The target is a type II toxin-antitoxin system RelE/ParE family toxin from Thermococcus.

Target sequence: MSYELILSGKSEKALKKAPPEDRKRIVSALFKLKENPWAMQYKKLRGYPFYRVRVGDWRIIYTVDDEARIVYVVRLGKREGVYDSL

Starting nanobody, numbered sequentially along the chain: EVQLLESGGGEVQPGGSLRLSCAASGFFFRYFTMSWYRQAPGKQREWVSTIDSDGSTSYAESVKGRFTISRDNAKNTLYLQMSSLRAEDTAVYYCAREPSYSDVLSGNTDPVWGQGTLVTVKP

Modelled complex:
């Protein structure tokens, strides 16, 4: 039922640098993605095999492998900056 | 079940080279951060090198420039290329699958360990 949640190295670094209040909200959203990424208010990014959910000023960019039951977080960061290295 | 099987250990002269391999099975290898650790006799296990699923690498200062970690996701295999070996590198080397973020959220912070392969650098 639930998914394995894996963060890229860049995502882990971004999470460690996030202000504590932002980090709490991001972790809560990550937990929801782990339980069911398809129940989140996601958007598919045009031209990429990625999905995006919003957490305040932050974005979580991820892919879902339903066969492996893995949610892989590719990036997390604020708004426009999160897309720069995709 | 998750299995990690190291190979390639042996005896070498100082300045020599070895390539360690770790065959992984029982999980989707390409998504996991993988590491090498080592344990010298009478010492604590110490981190050597890590490679992320995106290919980003990091190394302990003591091995930087001499060891290269790599992975082959098609073969589910982790590698450690060791060169310029020194007596201090003598240890049992362990392949490790690092805990996923969801493992950590659940309080499961230990890696999954292989059984190890012995590397001996002759004095």
């Amino acid at each position: 039922m639930s998914y394995e949640l894996i963060l890229s190295g860049k995502s882990e670094k971004a999470l460690k640098k996030a202000p504590p209040e932002d980090r709490k909200r991001i972790v809560s959203a990550l937990f929801k993605l782990k339980e069911n990424p398809w129940a989140m208010q996601y958007k598919k990014l045009r031209g990429y095999p990625f999905y995006r959910v919003r957490v305040g000023d932050w974005r979580i960019i991820y892919t879902v492998d339903d066969e492996a039951r893995i949610v892989y977080v590719v990036r997390l960061g604020k708004r426009e900056g999160v897309y720069d290295s995709l | 079940e998750v299995q990690l099987l190291e190979s390639g250990g042996g005896e070498v002269q100082p300045g020599g080279s070895l390539r360690l391999s770790c065959a992984a099975s029982g999980f989707f290898f390409r998504y996991f951060t993988m590491s090498w650790y080592r344990q010298a006799p009478g010492k604590q296990r110490e981190w050597v090198s890590t490679i992320d699923s995106d290919g980003s690498t990091s190394y302990a200062e003591s091995v930087k420039g001499r060891f290269t970690i790599s992975r082959d996701n098609a073969k589910n295999t982790l590698y450690l290329q060791m060169s310029s070996l020194r007596a201090e590198d003598t240890a049992v080397y362990y392949c490790a699958r690092e805990p996923s973020y969801s493992d950590v959220l659940s309080g499961n912070t230990d890696p999954v360990w292989g059984q190890g392969t012995l590397v001996t650098v002759k004095p």

All structures and outcomes here were computed rather than measured, so real binding may differ.

## Step 1: F28H/S53A

The binder's Phe28, in CDR1, rested against target Ala68, while its Ser53, in CDR2, hydrogen-bonded to target Tyr72. By the model's reckoning, F28H/S53A was a much stronger binder than the starting design, and it was carried forward.

His28 reached both Ala68 and Ile70 on the target, Ala53 stayed against Tyr72 without the hydrogen bond, and binder Leu105 met target Phe31. Better packing may explain the gain, though neither mutation was tested alone.

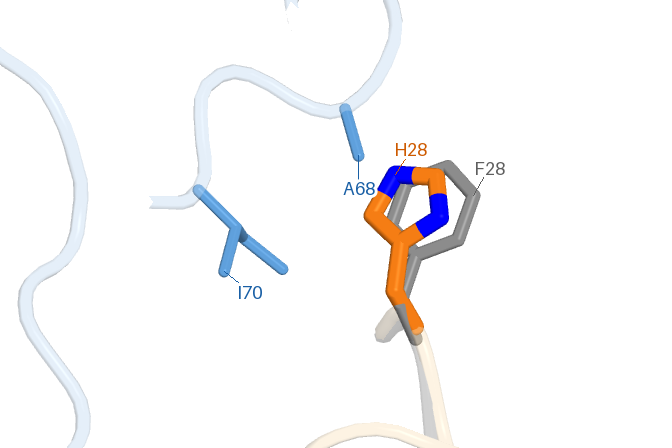
F28H beside target Ala68 and Ile70, with the old side chain gray, the new one orange and target residues blue. Dashes in these pictures mark polar contacts in a single prediction; the text goes by what most predictions agree on, which may be fewer bonds.

## Step 2: F32Y/Y101L

Binder Phe32 touched target Glu4 and Ile6. In CDR3, Tyr101 made a backbone hydrogen bond with target Leu5 and nestled among Leu5, Leu7, Leu15 and Leu30. The F32Y/Y101L variant looked like a far worse binder in the prediction than the best design so far.

Leu101 kept the backbone bond but lost target Leu15 and Leu30, and Tyr32 touched only Ile6. Leucine was probably too short to span this hydrophobic patch.

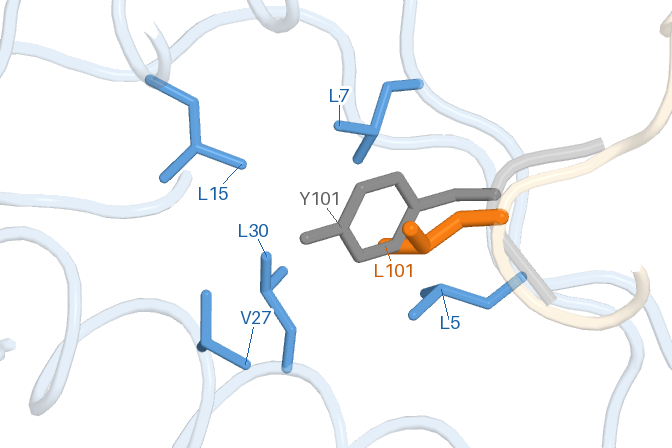
Y101L with target Leu5, Leu7, Leu15 and Leu30.

## Step 3: F32Y/S58D

Binder Phe32 lay against target Glu4 and Ile6, while Ser58 in CDR2 had no steady partner. F32Y/S58D was a predicted gain for binding, and both mutations were kept.

Tyr32 touched only target Ile6, Asp58 made no lasting contact, and binder Leu105 lost its packing with target Phe31, so the contacts don't explain the gain. The result did point to Y101L as the problem in step 2.

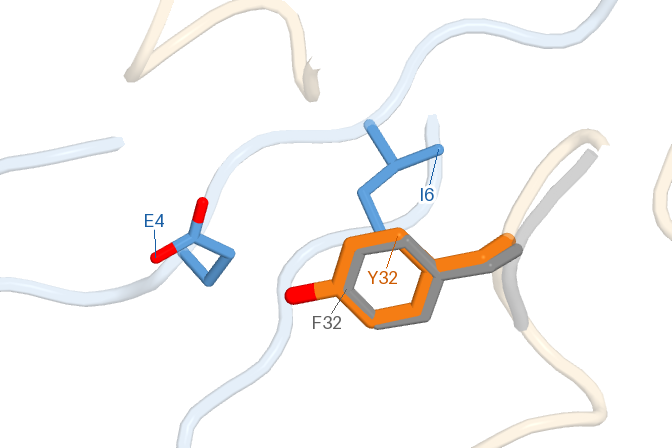
F32Y with target Glu4 and Ile6.

## Step 4: Y101D/D103Y

Binder Tyr101 covered the target's leucine patch, and Asp103 sat near the like charge of target Glu4. The bottom line on Y101D/D103Y was much poorer predicted binding.

Asp101 lost the backbone bond and only grazed target Leu5 and Lys34, while Tyr103 found no steady partner. Binder Asp54 and Ser102 also lost hydrogen bonds. Putting a carboxylate beside leucines probably cost more than removing the repulsion could repay.

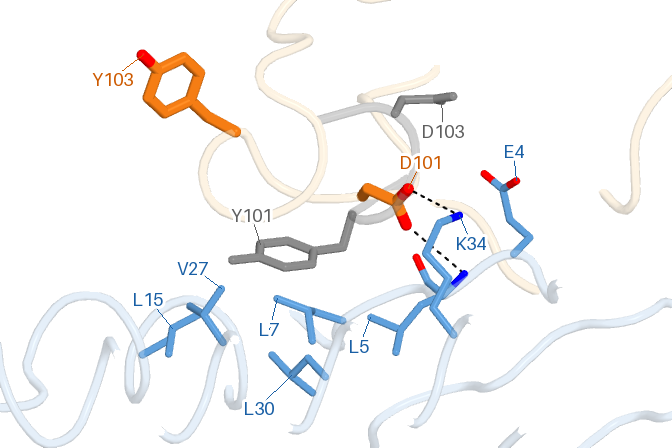
Y101D/D103Y with target Glu4, Leu5, Leu7 and Lys34.

## Step 5: H28L/Y31R

Binder His28 touched target Ala68 and Ile70. Nearby Tyr31 hydrogen-bonded to target Asp65 and lay across Asp65, Ile70 and Tyr72. With H28L/Y31R, the binder's modelled hold became far looser.

The model could not place this variant reliably. Arginine might complement Asp65 in charge, but it would presumably be a poor substitute for a ring on these strand residues.

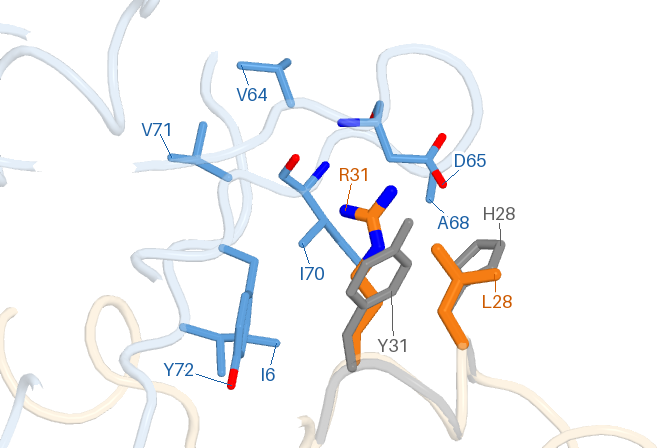
H28L/Y31R laid onto the earlier pose, with target Asp65, Ala68, Ile70 and Tyr72.

## Step 6: D54K/S56D/D103S

In CDR2, Asp54 hydrogen-bonded to target Tyr72 and formed a salt bridge with Arg75. Binder Ser56 had no steady contact, and Asp103 still faced target Glu4. When evaluated, D54K/S56D/D103S helped predicted binding and became the best design so far.

Lys54 lay along target Tyr72 and Val74, Asp56 brushed Lys10, and Ser103 grazed Glu4. Binder Ser102 gained a hydrogen bond to Glu4, although Ser100 stopped packing there. Relief of charge repulsion and the lysine's long aliphatic stem may both have contributed.

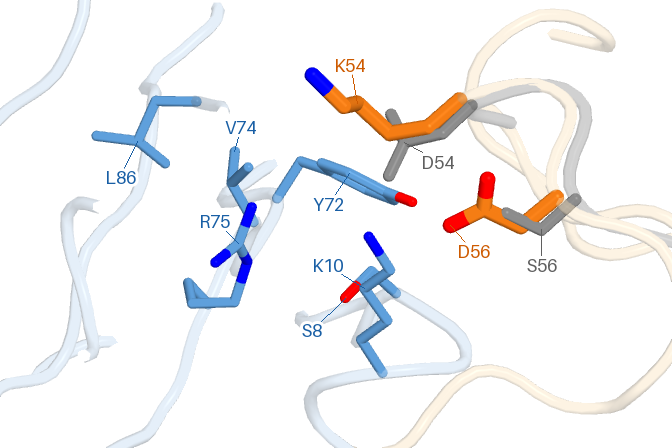
D54K/S56D with target Lys10, Tyr72, Val74 and Arg75.

## Step 7: Y31H/D58Q

Binder Tyr31 bonded to target Asp65 and covered Ile70 and Tyr72, whereas Asp58 only skimmed target Lys13. By the model's reckoning, Y31H/D58Q was a much weaker binder than the best design so far.

No dependable pose emerged, so contacts cannot say whether the smaller ring, the lost charge or the combination was responsible.

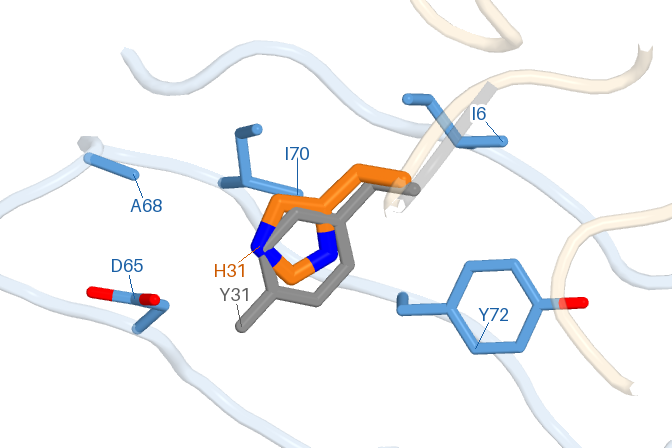
Y31H laid onto the earlier pose, with target Asp65, Ile70 and Tyr72.

## Step 8: D52I/S102K

Binder Asp52 hydrogen-bonded to the backbone of target Gly9. Binder Ser102 bonded to target Glu4 and the Leu5 backbone, and touched Lys34. The D52I/S102K variant looked like a far worse binder in the model.

Its placement was uncertain. Isoleucine's side chain cannot hydrogen-bond, and a lysine may have crowded the target strand or repelled Lys34.

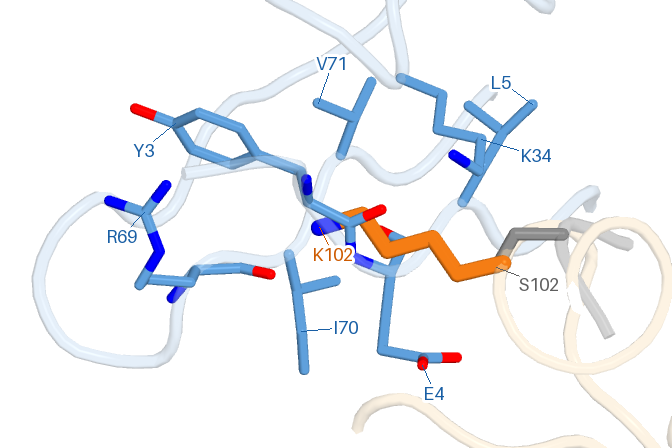
S102K laid onto the earlier pose, with target Glu4, Leu5 and Lys34.

## Step 9: H28V/R30Y

Binder His28 leaned on target Ala68 and Ile70, and Arg30 made glancing contact with target Asp65. H28V/R30Y was a large loss for computed binding.

Val28 scarcely reached the histidine's partners, and Tyr30 had no steady contact. Valine may have been too short, and losing a positive charge near Asp65 could have added to the cost.

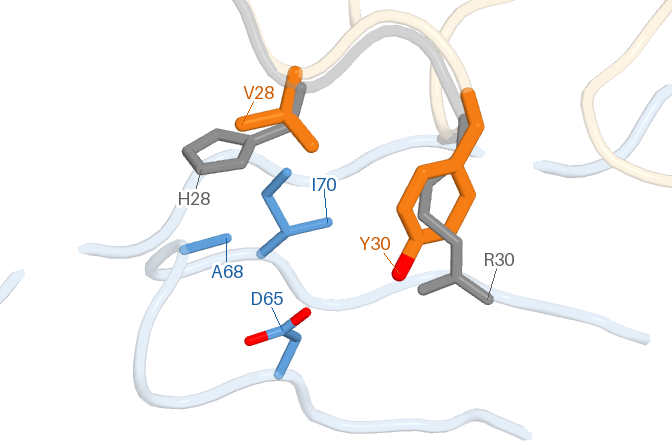
H28V/R30Y with target Asp65, Ala68 and Ile70.

## Step 10: Y31Q/A53I

Binder Tyr31 and Ala53 both pressed against target Tyr72, with Tyr31 also engaging Asp65 and Ile70. For Y31Q/A53I, the bottom line was far poorer binding in the prediction.

Without a trustworthy pose, the cause is conjecture: glutamine lacks a ring for packing, and branched isoleucine may not fit where alanine did.

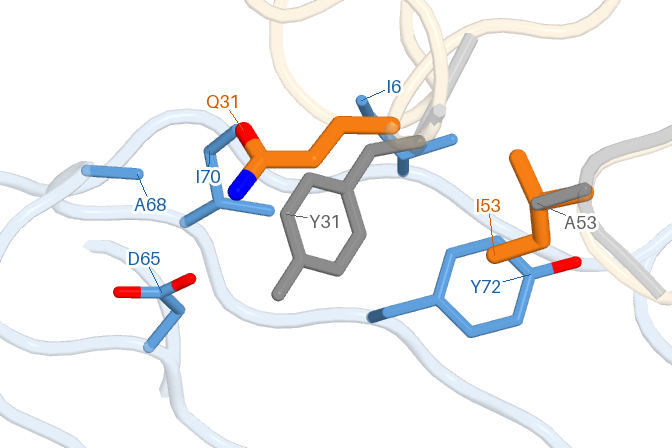
Y31Q/A53I laid onto the earlier pose, with target Asp65, Ile70 and Tyr72.

## Step 11: H28P/Y31F/Y32F

Within CDR1, His28 contacted target Ala68 and Ile70, Tyr31 bonded to target Asp65, and Tyr32 covered target Ile6. The expected effect of H28P/Y31F/Y32F was a much looser hold.

The model settled on no clear arrangement. Proline may have distorted the loop, while phenylalanine at 31 lacked the hydroxyl for bonding to Asp65.

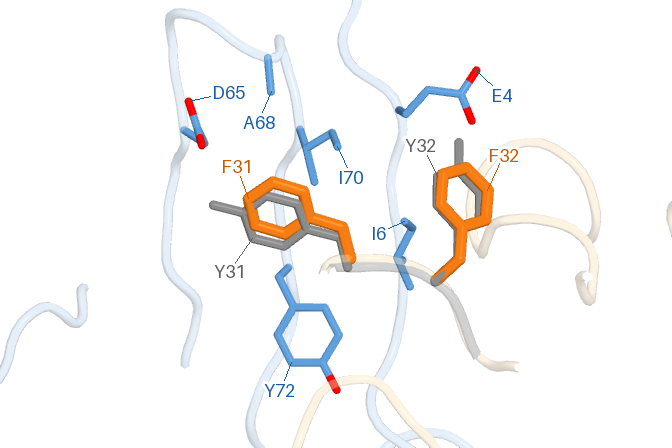
Y31F/Y32F laid onto the earlier pose, with target Ile6, Asp65 and Tyr72.

## Step 12: A53F/S102E

Binder Ala53 sat against target Tyr72, and Ser102 bonded to target Glu4 and Leu5. On evaluation, A53F/S102E badly hurt predicted binding.

The pose was too uncertain to read contacts from. Both mutations added bulk where small residues had fitted, and glutamate may also have repelled Glu4.

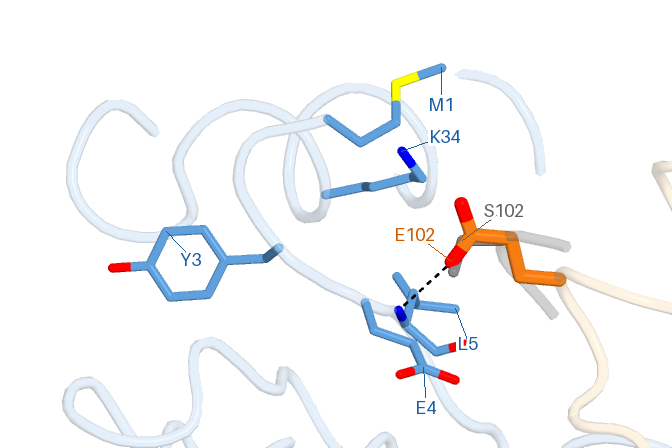
S102E with target Glu4, Leu5 and Lys34.

## Step 13: Y31A/L105F

Binder Tyr31 spanned target Asp65, Ile70 and Tyr72, while Leu105 in CDR3 brushed the target's helical Val27 and Phe31. The model reckoned Y31A/L105F a far weaker binder than the best design so far.

It yielded no reliable complex. Removing the tyrosine ring seems the likelier cause, but a penalty from Phe105 cannot be excluded.

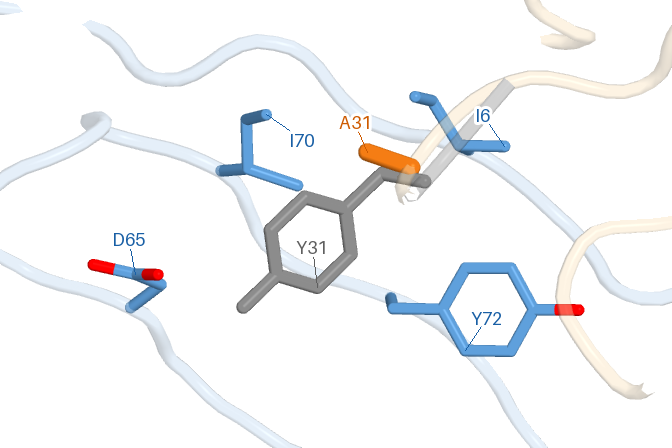
Y31A laid onto the earlier pose, with target Asp65, Ile70 and Tyr72.

## Step 14: Y31F/Y101F

Binder Tyr31 hydrogen-bonded to target Asp65, and Tyr101 occupied the target's leucine patch. Y31F/Y101F looked like a worse binder in the prediction than the best design so far.

Both rings kept their packing partners, and Phe101 retained the backbone bond to target Leu5. The Asp65 bond disappeared, which suggests the hydroxyl at 31 mattered, although both hydroxyls were removed together.

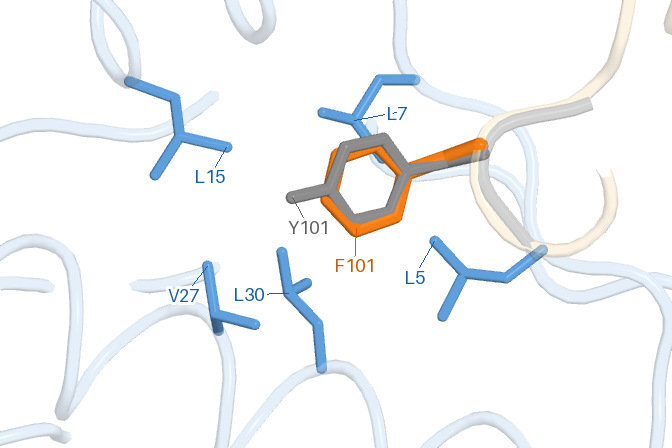
Y101F with target Leu5, Leu7, Leu15 and Leu30.

## Step 15: S102A/S103G

Binder Ser102 bonded to target Glu4 and Leu5, while neighboring Ser103 only just reached Glu4. S102A/S103G was a heavy loss for modelled binding.

The binding geometry was unresolved. Alanine is small but has no hydroxyl to supply side-chain hydrogen bonds, and glycine may have made CDR3 too flexible.

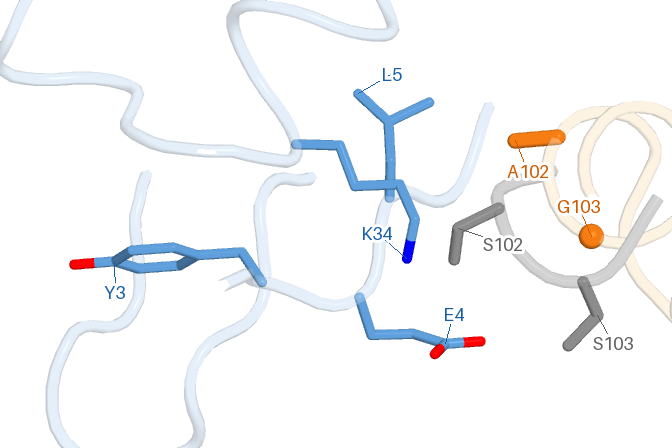
S102A/S103G with target Glu4, Leu5 and Lys34.

## Step 16: D52Y/D58F

Binder Asp52 bonded to the target's Gly9 backbone, and Asp58 lightly touched target Lys13. D52Y/D58F came down to poorer predicted binding.

Tyr52 lay against target Ser8, Gly9 and Glu12 and hydrogen-bonded to Glu12, while Phe58 had no stable partner. These new contacts apparently did not make up for the lost backbone bond or the lost negative charges near the target's lysines.

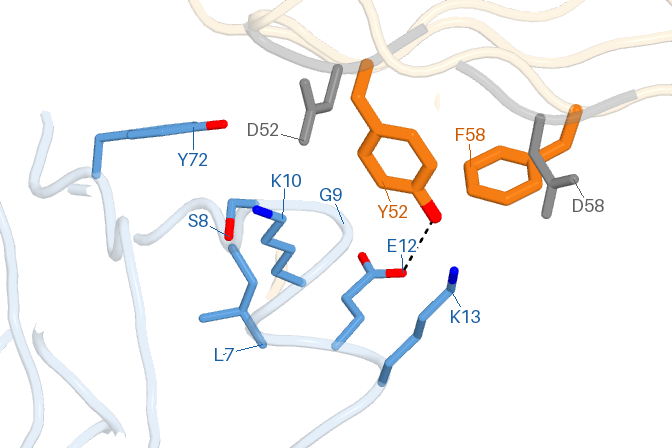
D52Y/D58F with target Ser8, Gly9, Glu12 and Lys13.

## Step 17: Y31K/S103Y

Binder Tyr31 rested on target Asp65, Ile70 and Tyr72, and Ser103 grazed target Glu4. With Y31K/S103Y, the computed hold was much looser.

The variant could not be positioned with confidence. Lysine probably could not reproduce the ring's packing, and tyrosine may have been too bulky at 103.

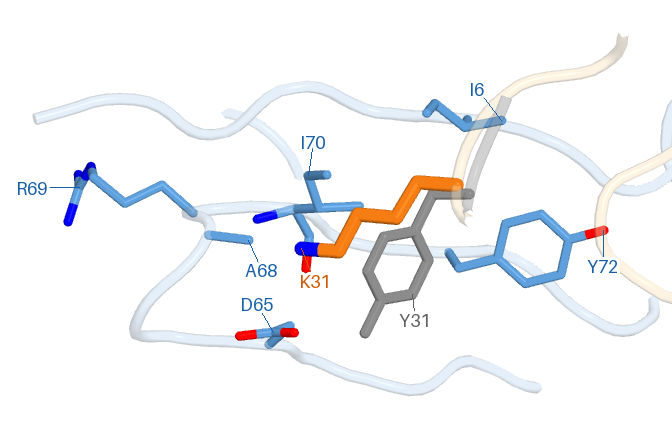
Y31K laid onto the earlier pose, with target Asp65, Ile70 and Tyr72.

## Step 18: Y31H/K54E

Binder Tyr31 engaged target Asp65, Ile70 and Tyr72, while Lys54 lay along target Tyr72 and Val74. Y31H/K54E neither clearly helped nor hurt predicted binding, so the best design so far stayed in place.

His31 kept the Asp65 bond and Ile70 contact but lost Tyr72. Glu54 touched Tyr72 and formed a salt bridge with target Arg75, and binder Asp56 formed another with target Lys10. These may have offset the smaller ring, which would fit the different result in step 7.

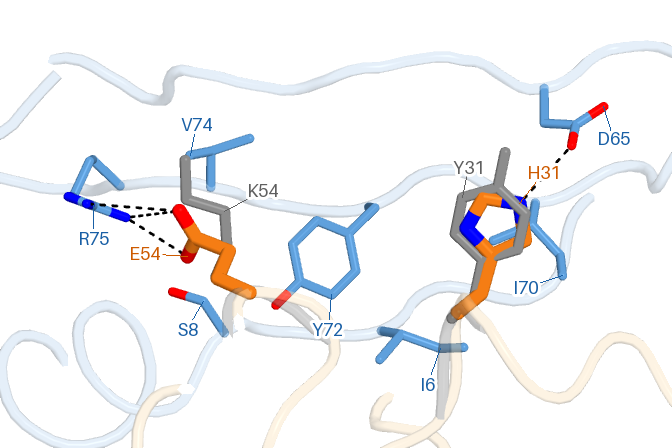
Y31H/K54E with target Asp65, Ile70, Tyr72 and Arg75.

## Step 19: D52E/S102E

Binder Asp52 bonded to target Gly9, and Ser102 to target Glu4 and Leu5. By the model's reckoning, D52E/S102E was a much weaker binder than the best design so far.

No convincing pose was found. Glutamate at 102 may again have conflicted with Glu4, and the longer acid at 52 could have missed the Gly9 backbone.

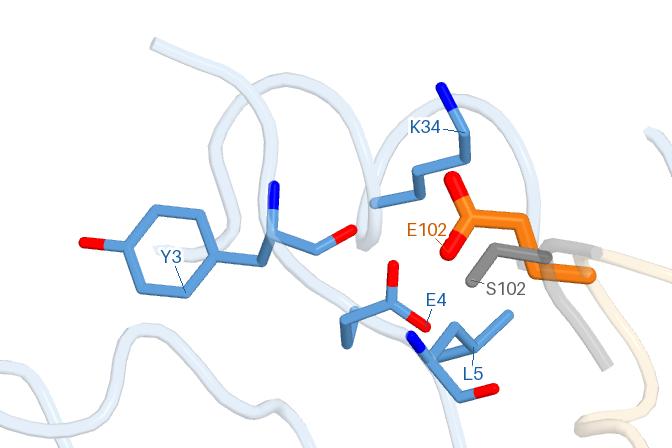
S102E laid onto the earlier pose, with target Glu4, Leu5 and Lys34.

## What the predictions favor

The highest-ranked design in the series came from step 6. It carried F28H/F32Y/S53A/D54K/S56D/S58D/D103S, had a confidently modelled interface, and was predicted to bind far better than the start.

Final sequence: EVQLLESGGGEVQPGGSLRLSCAASGFHFRYYTMSWYRQAPGKQREWVSTIDAKGDTDYAESVKGRFTISRDNAKNTLYLQMSSLRAEDTAVYYCAREPSYSSVLSGNTDPVWGQGTLVTVKP

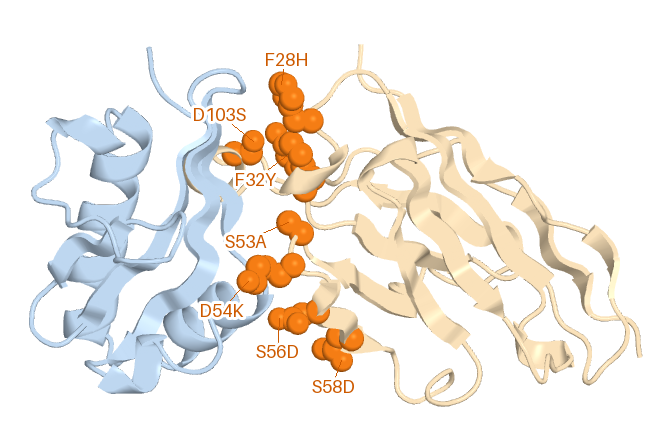
The final complex, with the target pale blue, the binder pale orange and side chains that differ from the start as orange spheres.

Because mutations always came in groups, preferences at single positions are inferences. In CDR3, the predictions favor backbone pairing with target Leu5, an aromatic ring at binder position 101 across the leucine patch, and serines at 100 and 102 bonding to target Glu4. A small, neutral serine also suits 103.

In CDR1, they favor tyrosine at 31, which combines a hydrogen bond to target Asp65 with packing on Ile70 and Tyr72. Histidine matched it only alongside K54E. Binder His28 extends the contact to target Ala68, and Tyr32 covers target Ile6. In CDR2, they favor aspartate at 52 for the target's Gly9 backbone, a small residue at 53, and a long side chain at 54 against target Tyr72, where either charge seems workable.

The predictions argue against losing the ring at binder positions 31 or 101, adding bulk at 53, or trading Ser102 for a side chain that is charged or cannot hydrogen-bond. They also favor keeping negative charge away from target Glu4.